A minibinder against the laminin G-like domain of thrombospondin-2

The binder covered an exposed β-strand on the laminin G-like domain of human thrombospondin-2, along with a few neighbouring residues. This surface offered backbone groups for strand pairing, flanked by nonpolar, basic and acidic side chains.

Target sequence: GHQDKDTTFDLFSISNINRKTIGAKQFRGPDPGVPAYRFVRFDYIPPVNADDLSKITKIMRQKEGFFLTAQLKQDGKSRGTLLALEGPGLSQRQFEIVSNGPADTLDLTYWIDGTRHVVSLEDVGLADSQWKNVTVQVAGETYSLHVGCDLIDSFALDEPFYEHLQAEKSRMYVAKGSARESHFRGLLQNVHLVFEN

Starting binder: RQIIVTPFKLGGRNINLISIKKGDRAVVIAVIADPGDDNPDYDTDKVDPTDDTDGETEKDEDGKKIIILRGTLEQLEDLLEKAIKLIIETVLLQ

Backbone model:
């Protein structure tokens, strides 16, 4: 049962992303036991299911953050969303993480009482069409990126946002956000939300 | 780099108070929309926060008054305080 293992969530699994997902193409990645996916359509990426979203937002509040881990091969100089939490209003957003190839940044955007915060990790080197093993920490006052074992950049958050996160009337997406054509460009494999014990 | 955009209304005007931090530099931008205009957006890409020129710039652009205050990161609270005073003077003390 998944109740005993609420420390790691496979984002494709809990979004019901599989070989039958419209607009997803399956490829081999560096882990041969697990499929890699390329998303060619923005509008067919389903959200995380409601039960798991409720658990995830509760854990994010309780643990004050999360880790996003993935193996990715991002198309050169492309821009795309890795993870987004939207709602409860139709055009409302709670946070998003965007790999911005043209700027060579990894951008965390979050909202607190109408105030928009954009924190950019710089010179990240992600959008170069090479497979990378990435760990994104958004935990406590730390926003950071590791590629493999190497710390690439880190930023201290002055006002963390975790207590404001909610699941009700909300939608979480892996590999896209709310903007048209926001889907991640490239291949993704082993995309997990991870929480510390 | 960090950008913070705080929207509010004062005297019937829509306002964005924007701060940009990069390295040891800070920029504060007050964007004051004309009466009846609900768009206080400003393209922060027009502003290089690493530009080493301190000071205050005011301009009118696209139905908005724009006040740009440049300084060091250590001065950020002072820049914010000055921006708020200039917003009040512009909107309430006309």
């Amino acid at each position: 049962g998944h109740q005993d293992k609420d420390t790691t969530f496979d984002l494709f699994s809990i979004s019901n992303i599989n070989r039958k997902t419209i607009g997803a193409k399956q490829f081999r990645g560096p882990d041969p036991g697990v499929p890699a996916y390329r998303f060619v359509r923005f509008d067919y990426i389903p959200p995380v299911n409601a039960d798991d979203l409720s658990k995830i937002t509760k854990i994010m509040r309780q643990k004050e953050g999360f880790f996003l881990t993935a193996q990715l091969k991002q198309d050169g100089k492309s821009r795309g969303t890795l993870l987004a939490l939207e709602g409860p209003g139709l055009s409302q957003r709670q946070f998003e993480i965007v790999s911005n190839g043209p700027a060579d940044t990894l951008d965390l955007t979050y909202w607190i009482d109408g105030t928009r915060h954009v924190v950019s990790l710089e010179d990240v080197g992600l959008a170069d069409s090479q497979w990378k093993n990435v760990t994104v920490q958004v935990a406590g006052e730390t926003y950071s990126l590791h590629v493999g074992c190497d710390l690439i950049d880190s930023f201290a958050l002055d006002e963390p946002f975790y207590e404001h996160l909610q699941a009700e009337k909300s939608r979480m997406y892996v590999a896209k956000g709310s903007a048209r054509e926001s889907h991640f460009r490239g291949l993704l494999q082993n995309v997990h939300l991870v929480f510390e014990n | 780099r960090q950008i913070i955009v705080t929207p509010f209304k004062l005297g019937g005007r829509n306002i964005n108070l924007i701060s940009i931090k990069k390295g040891d530099r800070a920029v504060v931008i007050a964007v004051i929309a004309d009466p009846g205009d609900d768009n206080p957006d400003y393209d922060t890409d027009k502003v290089d926060p690493t530009d080493d020129t301190d000071g205050e710039t005011e301009k009118d652009e696209d139905g908005k008054k724009i006040i740009i205050l440049r300084g060091t990161l250590e001065q950020l609270e002072d820049l914010l305080e000055k921006a708020i005073k200039l917003i009040i003077e512009t909107v309430l003390l006309q």

In the starting model, the binder's first strand paired with the target through backbone hydrogen bonds from R1, I3 and V5 to target S120, V118 and R116, respectively. Its second strand supplied salt bridges. All structures were computed rather than measured, as was each verdict on whether a mutation strengthened, weakened or maintained binding. Every step mutated the running best, initially the starting binder.

1. The first step combined R to M at position 1, K to R at position 21, K to H at position 22 and D to E at position 78. The backbone of R1 had bonded to target S120 and E122, K21 and K22 had formed salt bridges with target D158 and E122, and helical D78 had no lasting contact. Predicted binding was greatly reduced. No reliable bound arrangement emerged, and no single mutation could be blamed.

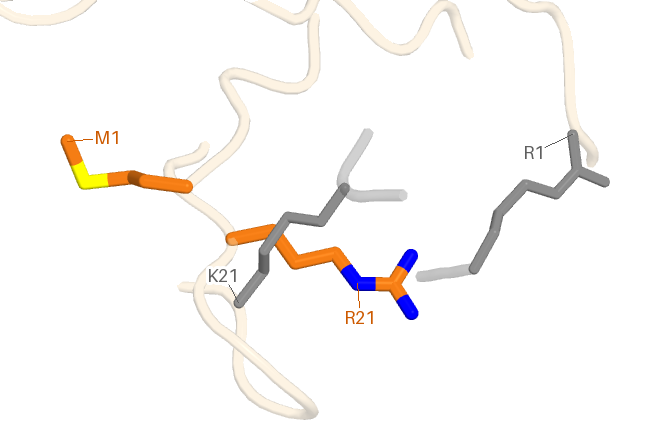
R to M at position 1 and K to R at position 21, with old side chains gray, new ones orange and target residues, wherever close-ups include them, blue. Throughout, dashed lines are the polar contacts of just the one model drawn; some don't hold up in repeat predictions, and the text doesn't count them.

2. Next came Q to E at position 2, I to Q at position 4, P to L at position 7 and K to R at position 22. The original residues had touched target F155, H117, G114 and E122, respectively. The result was a large reduction in predicted binding, with no dependable placement of the binder. Disturbing several packing contacts at once may have loosened the first strand.

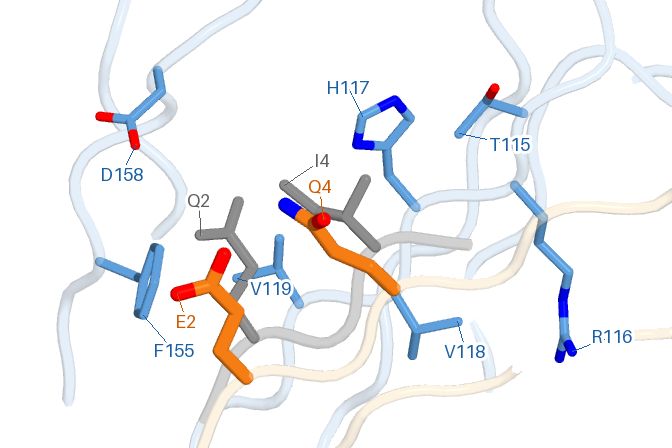
Q to E at position 2 and I to Q at position 4, with target residues including H117, F155 and D158.

3. R to S at position 1 was paired with I to Y at position 4. R1 had held the strand's end against target S120 and E122, while I4 had rested on target H117. Predicted binding was sharply reduced. The modelled complex was too uncertain to assign contacts, and either mutation could have been responsible.

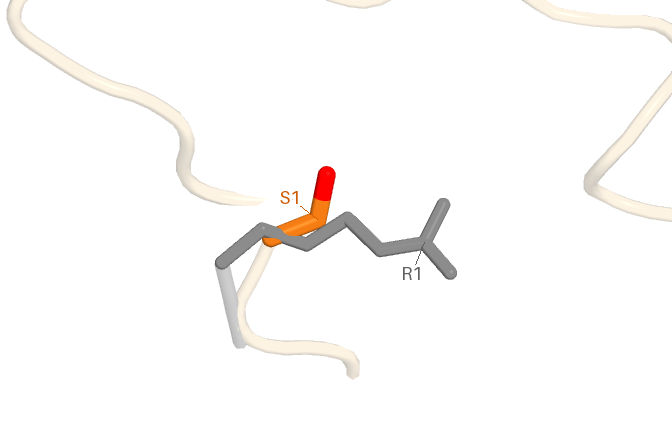
R to S at binder position 1.

4. This step made Q to H at position 2, I to L at position 3, V to W at position 5 and K to H at position 21. Q2 had lain against target F155, I3 and V5 had paired with target V118 and R116, and K21 had bridged to target D158. Predicted binding was much reduced, and the binder's placement became uncertain. Replacing lysine with mostly neutral histidine may have contributed, although its effect was not isolated.

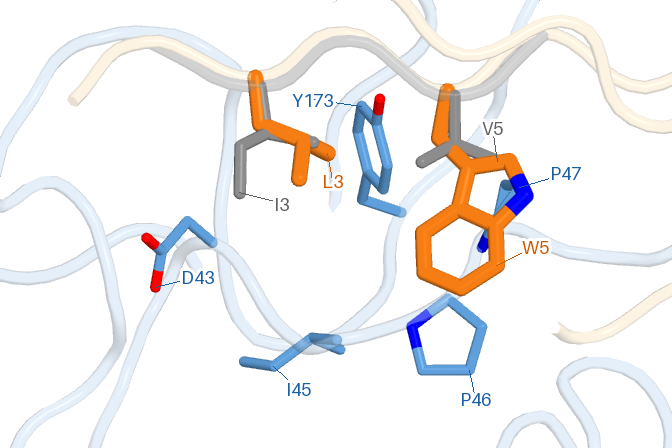
V to W at position 5 and I to L at position 3, with target D43, I45, P46, P47 and Y173.

5. I to T at position 4 altered only the side chain resting on target H117. Predicted binding was essentially unchanged, and the mutation was not kept. T4 merely grazed target T115, R116 and H117, and binder P7 left target G114. However, binder Q2 gained packing on target V119, and binder T6 a hydrogen bond to target T115, plausibly offsetting those losses.

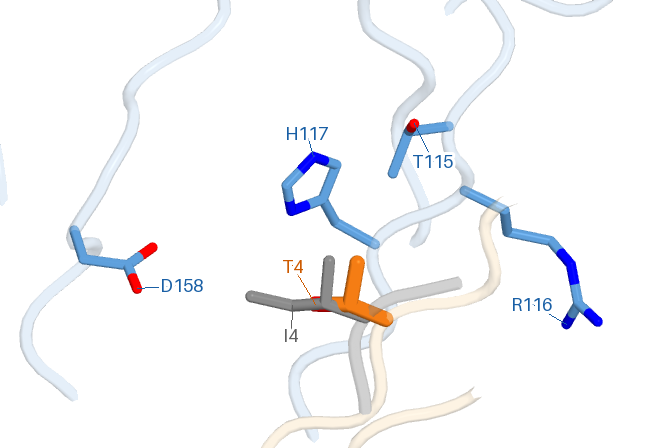
I to T at position 4, with target T115, R116, H117 and D158.

6. R to S at position 1 was then made alone, at the residue whose backbone bonded to target S120 and E122. It greatly reduced predicted binding and left no trustworthy complex, so it could have sufficed to explain step 3. Serine has the same backbone groups, which suggested that a longer side chain helped hold the strand's end in place.

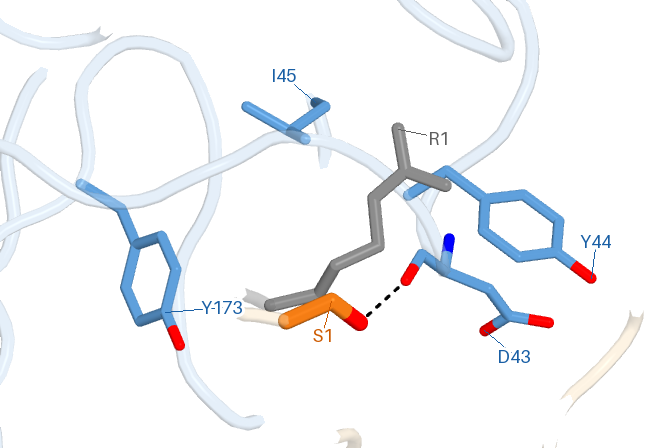
R to S at position 1, with target D43, Y44, I45 and Y173.

7. T to I at position 6 accompanied D to E at position 41. T6 had only brushed target T115, and D41, in a loop, had no persistent contact. Predicted binding improved slightly, and both mutations entered the running best. I6 still just brushed T115, whereas E41 formed a salt bridge with target R116. Glutamate's extra methylene probably supplied the reach, though the two mutations were not tested separately.

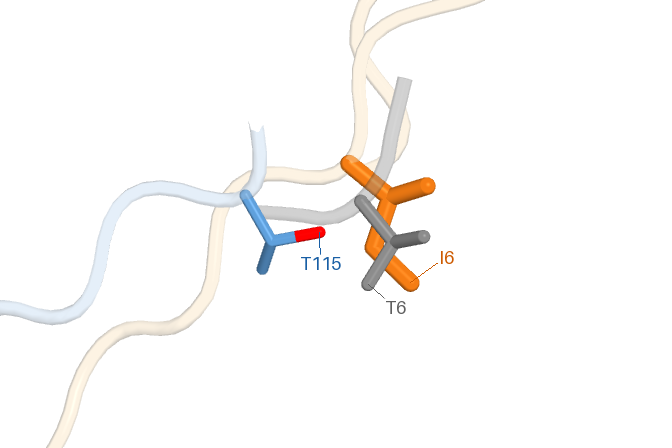
T to I at position 6, with target T115.

8. R to M at position 1 was made singly, again where the backbone met target S120 and E122. Predicted binding was improved, and this variant became the running best. M1 kept the same hydrogen bonds, so the contacts did not explain the gain. Methionine may have preserved a useful length while shedding an unneeded charge.

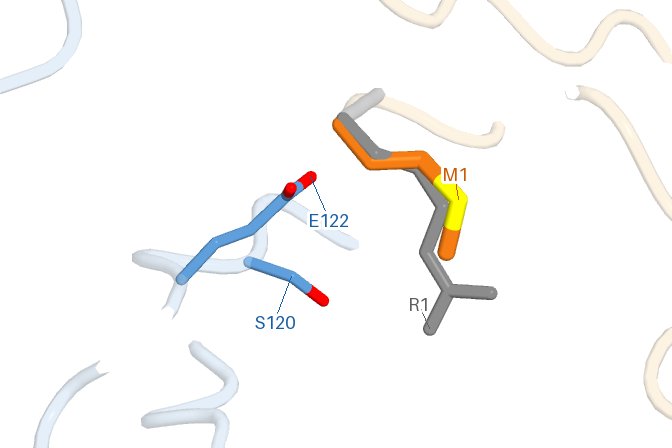
R to M at position 1, with target S120 and E122.

9. Q to H at position 2 came with V to W at position 5. In the running best, Q2 touched target F155 and hydrogen-bonded to target D158, while V5 paired with and lay against target R116. The pair reduced predicted binding and was dropped. H2 packed against target V119 and F155 and bonded to target H117 instead of D158; W5 retained valine's contacts. The exchanged hydrogen bond or tryptophan's bulk may have been costly.

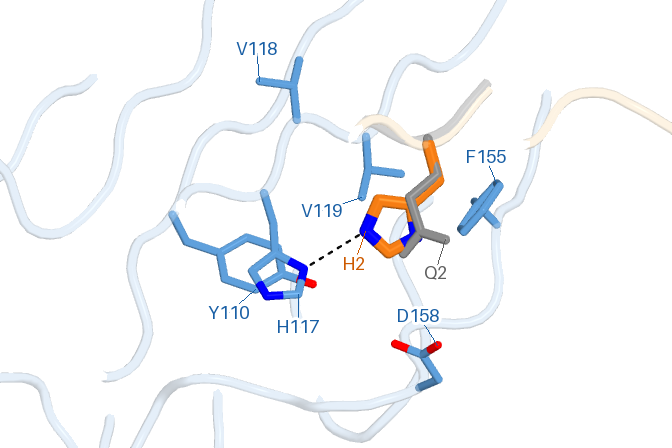
Q to H at position 2, with target residues including H117, V119, F155 and D158.

10. This step combined K to H at position 22, D to N at position 37, T to S at position 50 and D to E at position 78. Only K22 had made a steady contact, its salt bridge with target E122. A slight improvement in predicted binding carried all four into the running best. H22 both hydrogen-bonded to and packed against E122, while the others stayed off the interface. A full positive charge thus seemed dispensable here, although histidine could not be given sole credit.

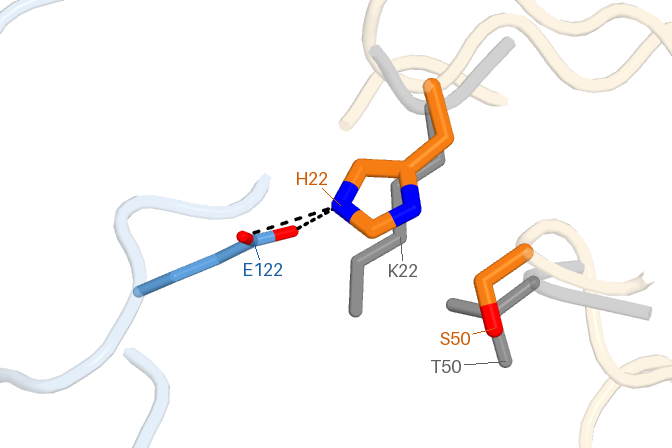
K to H at position 22 and T to S at position 50, with target E122.

11. The mutations were M to F at position 1, Q to M at position 2, V to D at position 5 and H to Y at position 22. The outgoing residues had engaged target S120, F155, R116 and E122, respectively. Predicted binding was greatly reduced. F1 and M2 gained packing and D5 formed a salt bridge with R116, but binder E41 lost its own bridge, binder P7 left target G114, and Y22 scarcely reached E122. Aspartate, a poor strand former, may have strained the pairing and competed with E41.

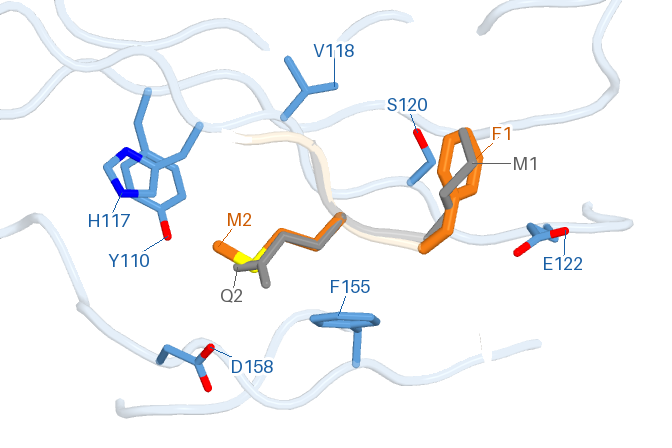
M to F at position 1 and Q to M at position 2, with target residues including H117, S120, E122 and F155.

12. V to I at position 5 and P to T at position 49 joined two reversions, I to T at position 6 and E to D at position 41. V5 and E41 had held target R116, I6 had skimmed target T115, and P49 had no regular partner. Predicted binding was heavily reduced, with no credible docking. Undoing step 7's slight gain seemed insufficient to explain this, so the other mutations, or the combination, probably mattered.

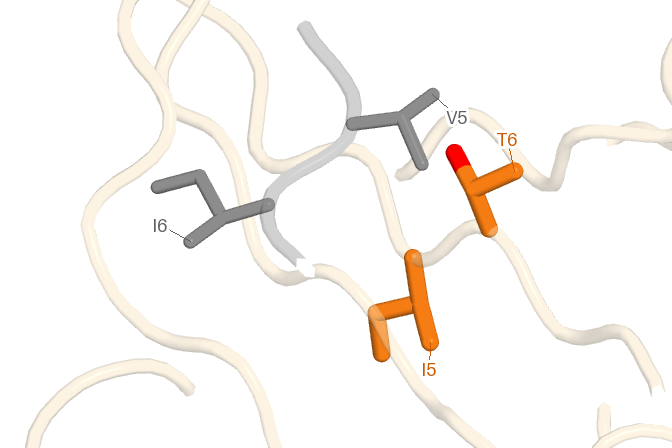
V to I at position 5 and I to T at position 6 of the binder.

13. D to K at position 38 reversed the charge of a loop residue with no stable target contact. A slight reduction in predicted binding followed. K38 also found no partner, but binder H22 lost its packing against target E122, suggesting an indirect effect.

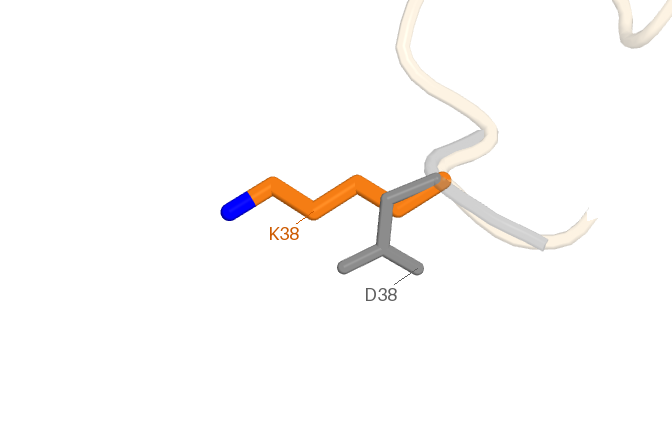
D to K at binder position 38.

14. N to P at position 14, V to I at position 27, G to D at position 36 and N to I at position 37 changed strand and loop residues that had not consistently touched the target. Predicted binding was greatly reduced, and the binder could not be placed reliably. Putting proline in a strand or removing a loop glycine may have disturbed its fold.

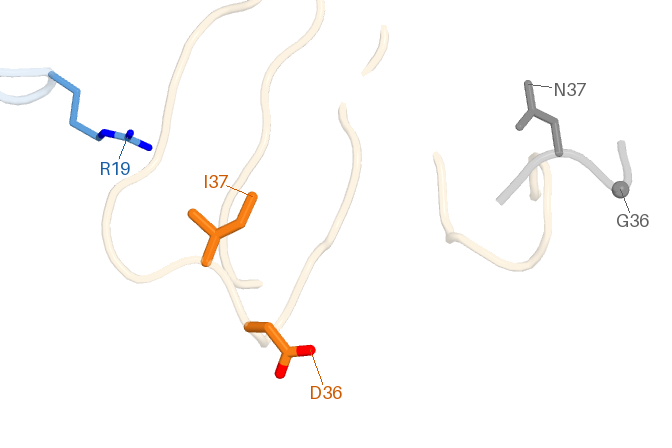
N to I at position 37 and G to D at position 36, with target R19.

The best design overall was that of step 10, which also carried the mutations of steps 7 and 8. Its predicted binding was greatly improved over the start, and its interface was modelled with confidence.

Final binder: MQIIVIPFKLGGRNINLISIKHGDRAVVIAVIADPGNDNPEYDTDKVDPSDDTDGETEKDEDGKKIIILRGTLEQLEELLEKAIKLIIETVLLQ

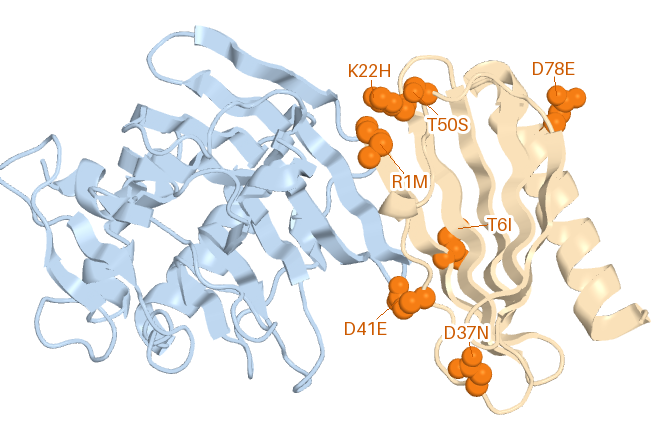
The final complex, with the target pale blue, the binder pale orange and side chains that differ from the start as orange spheres.

The predictions favored a binder strand paired through positions 1, 3 and 5 with target S120, V118 and R116. Methionine did best at position 1, alongside β-branched I3 and V5. Binder Q2, I4 and P7 covered target F155, H117 and G114, with threonine tolerated at position 4. Around this strand, the favored design gave the target's charges suitable partners: lysine at 21 for D158, histidine or lysine at 22 for E122, and glutamate at 41 for R116. The predictions argued against serine at position 1 and, mildly, lysine at 38. Less certainly, since these came only in combinations, they disfavored tryptophan or aspartate at 5 and mutations likely to disturb the supporting fold.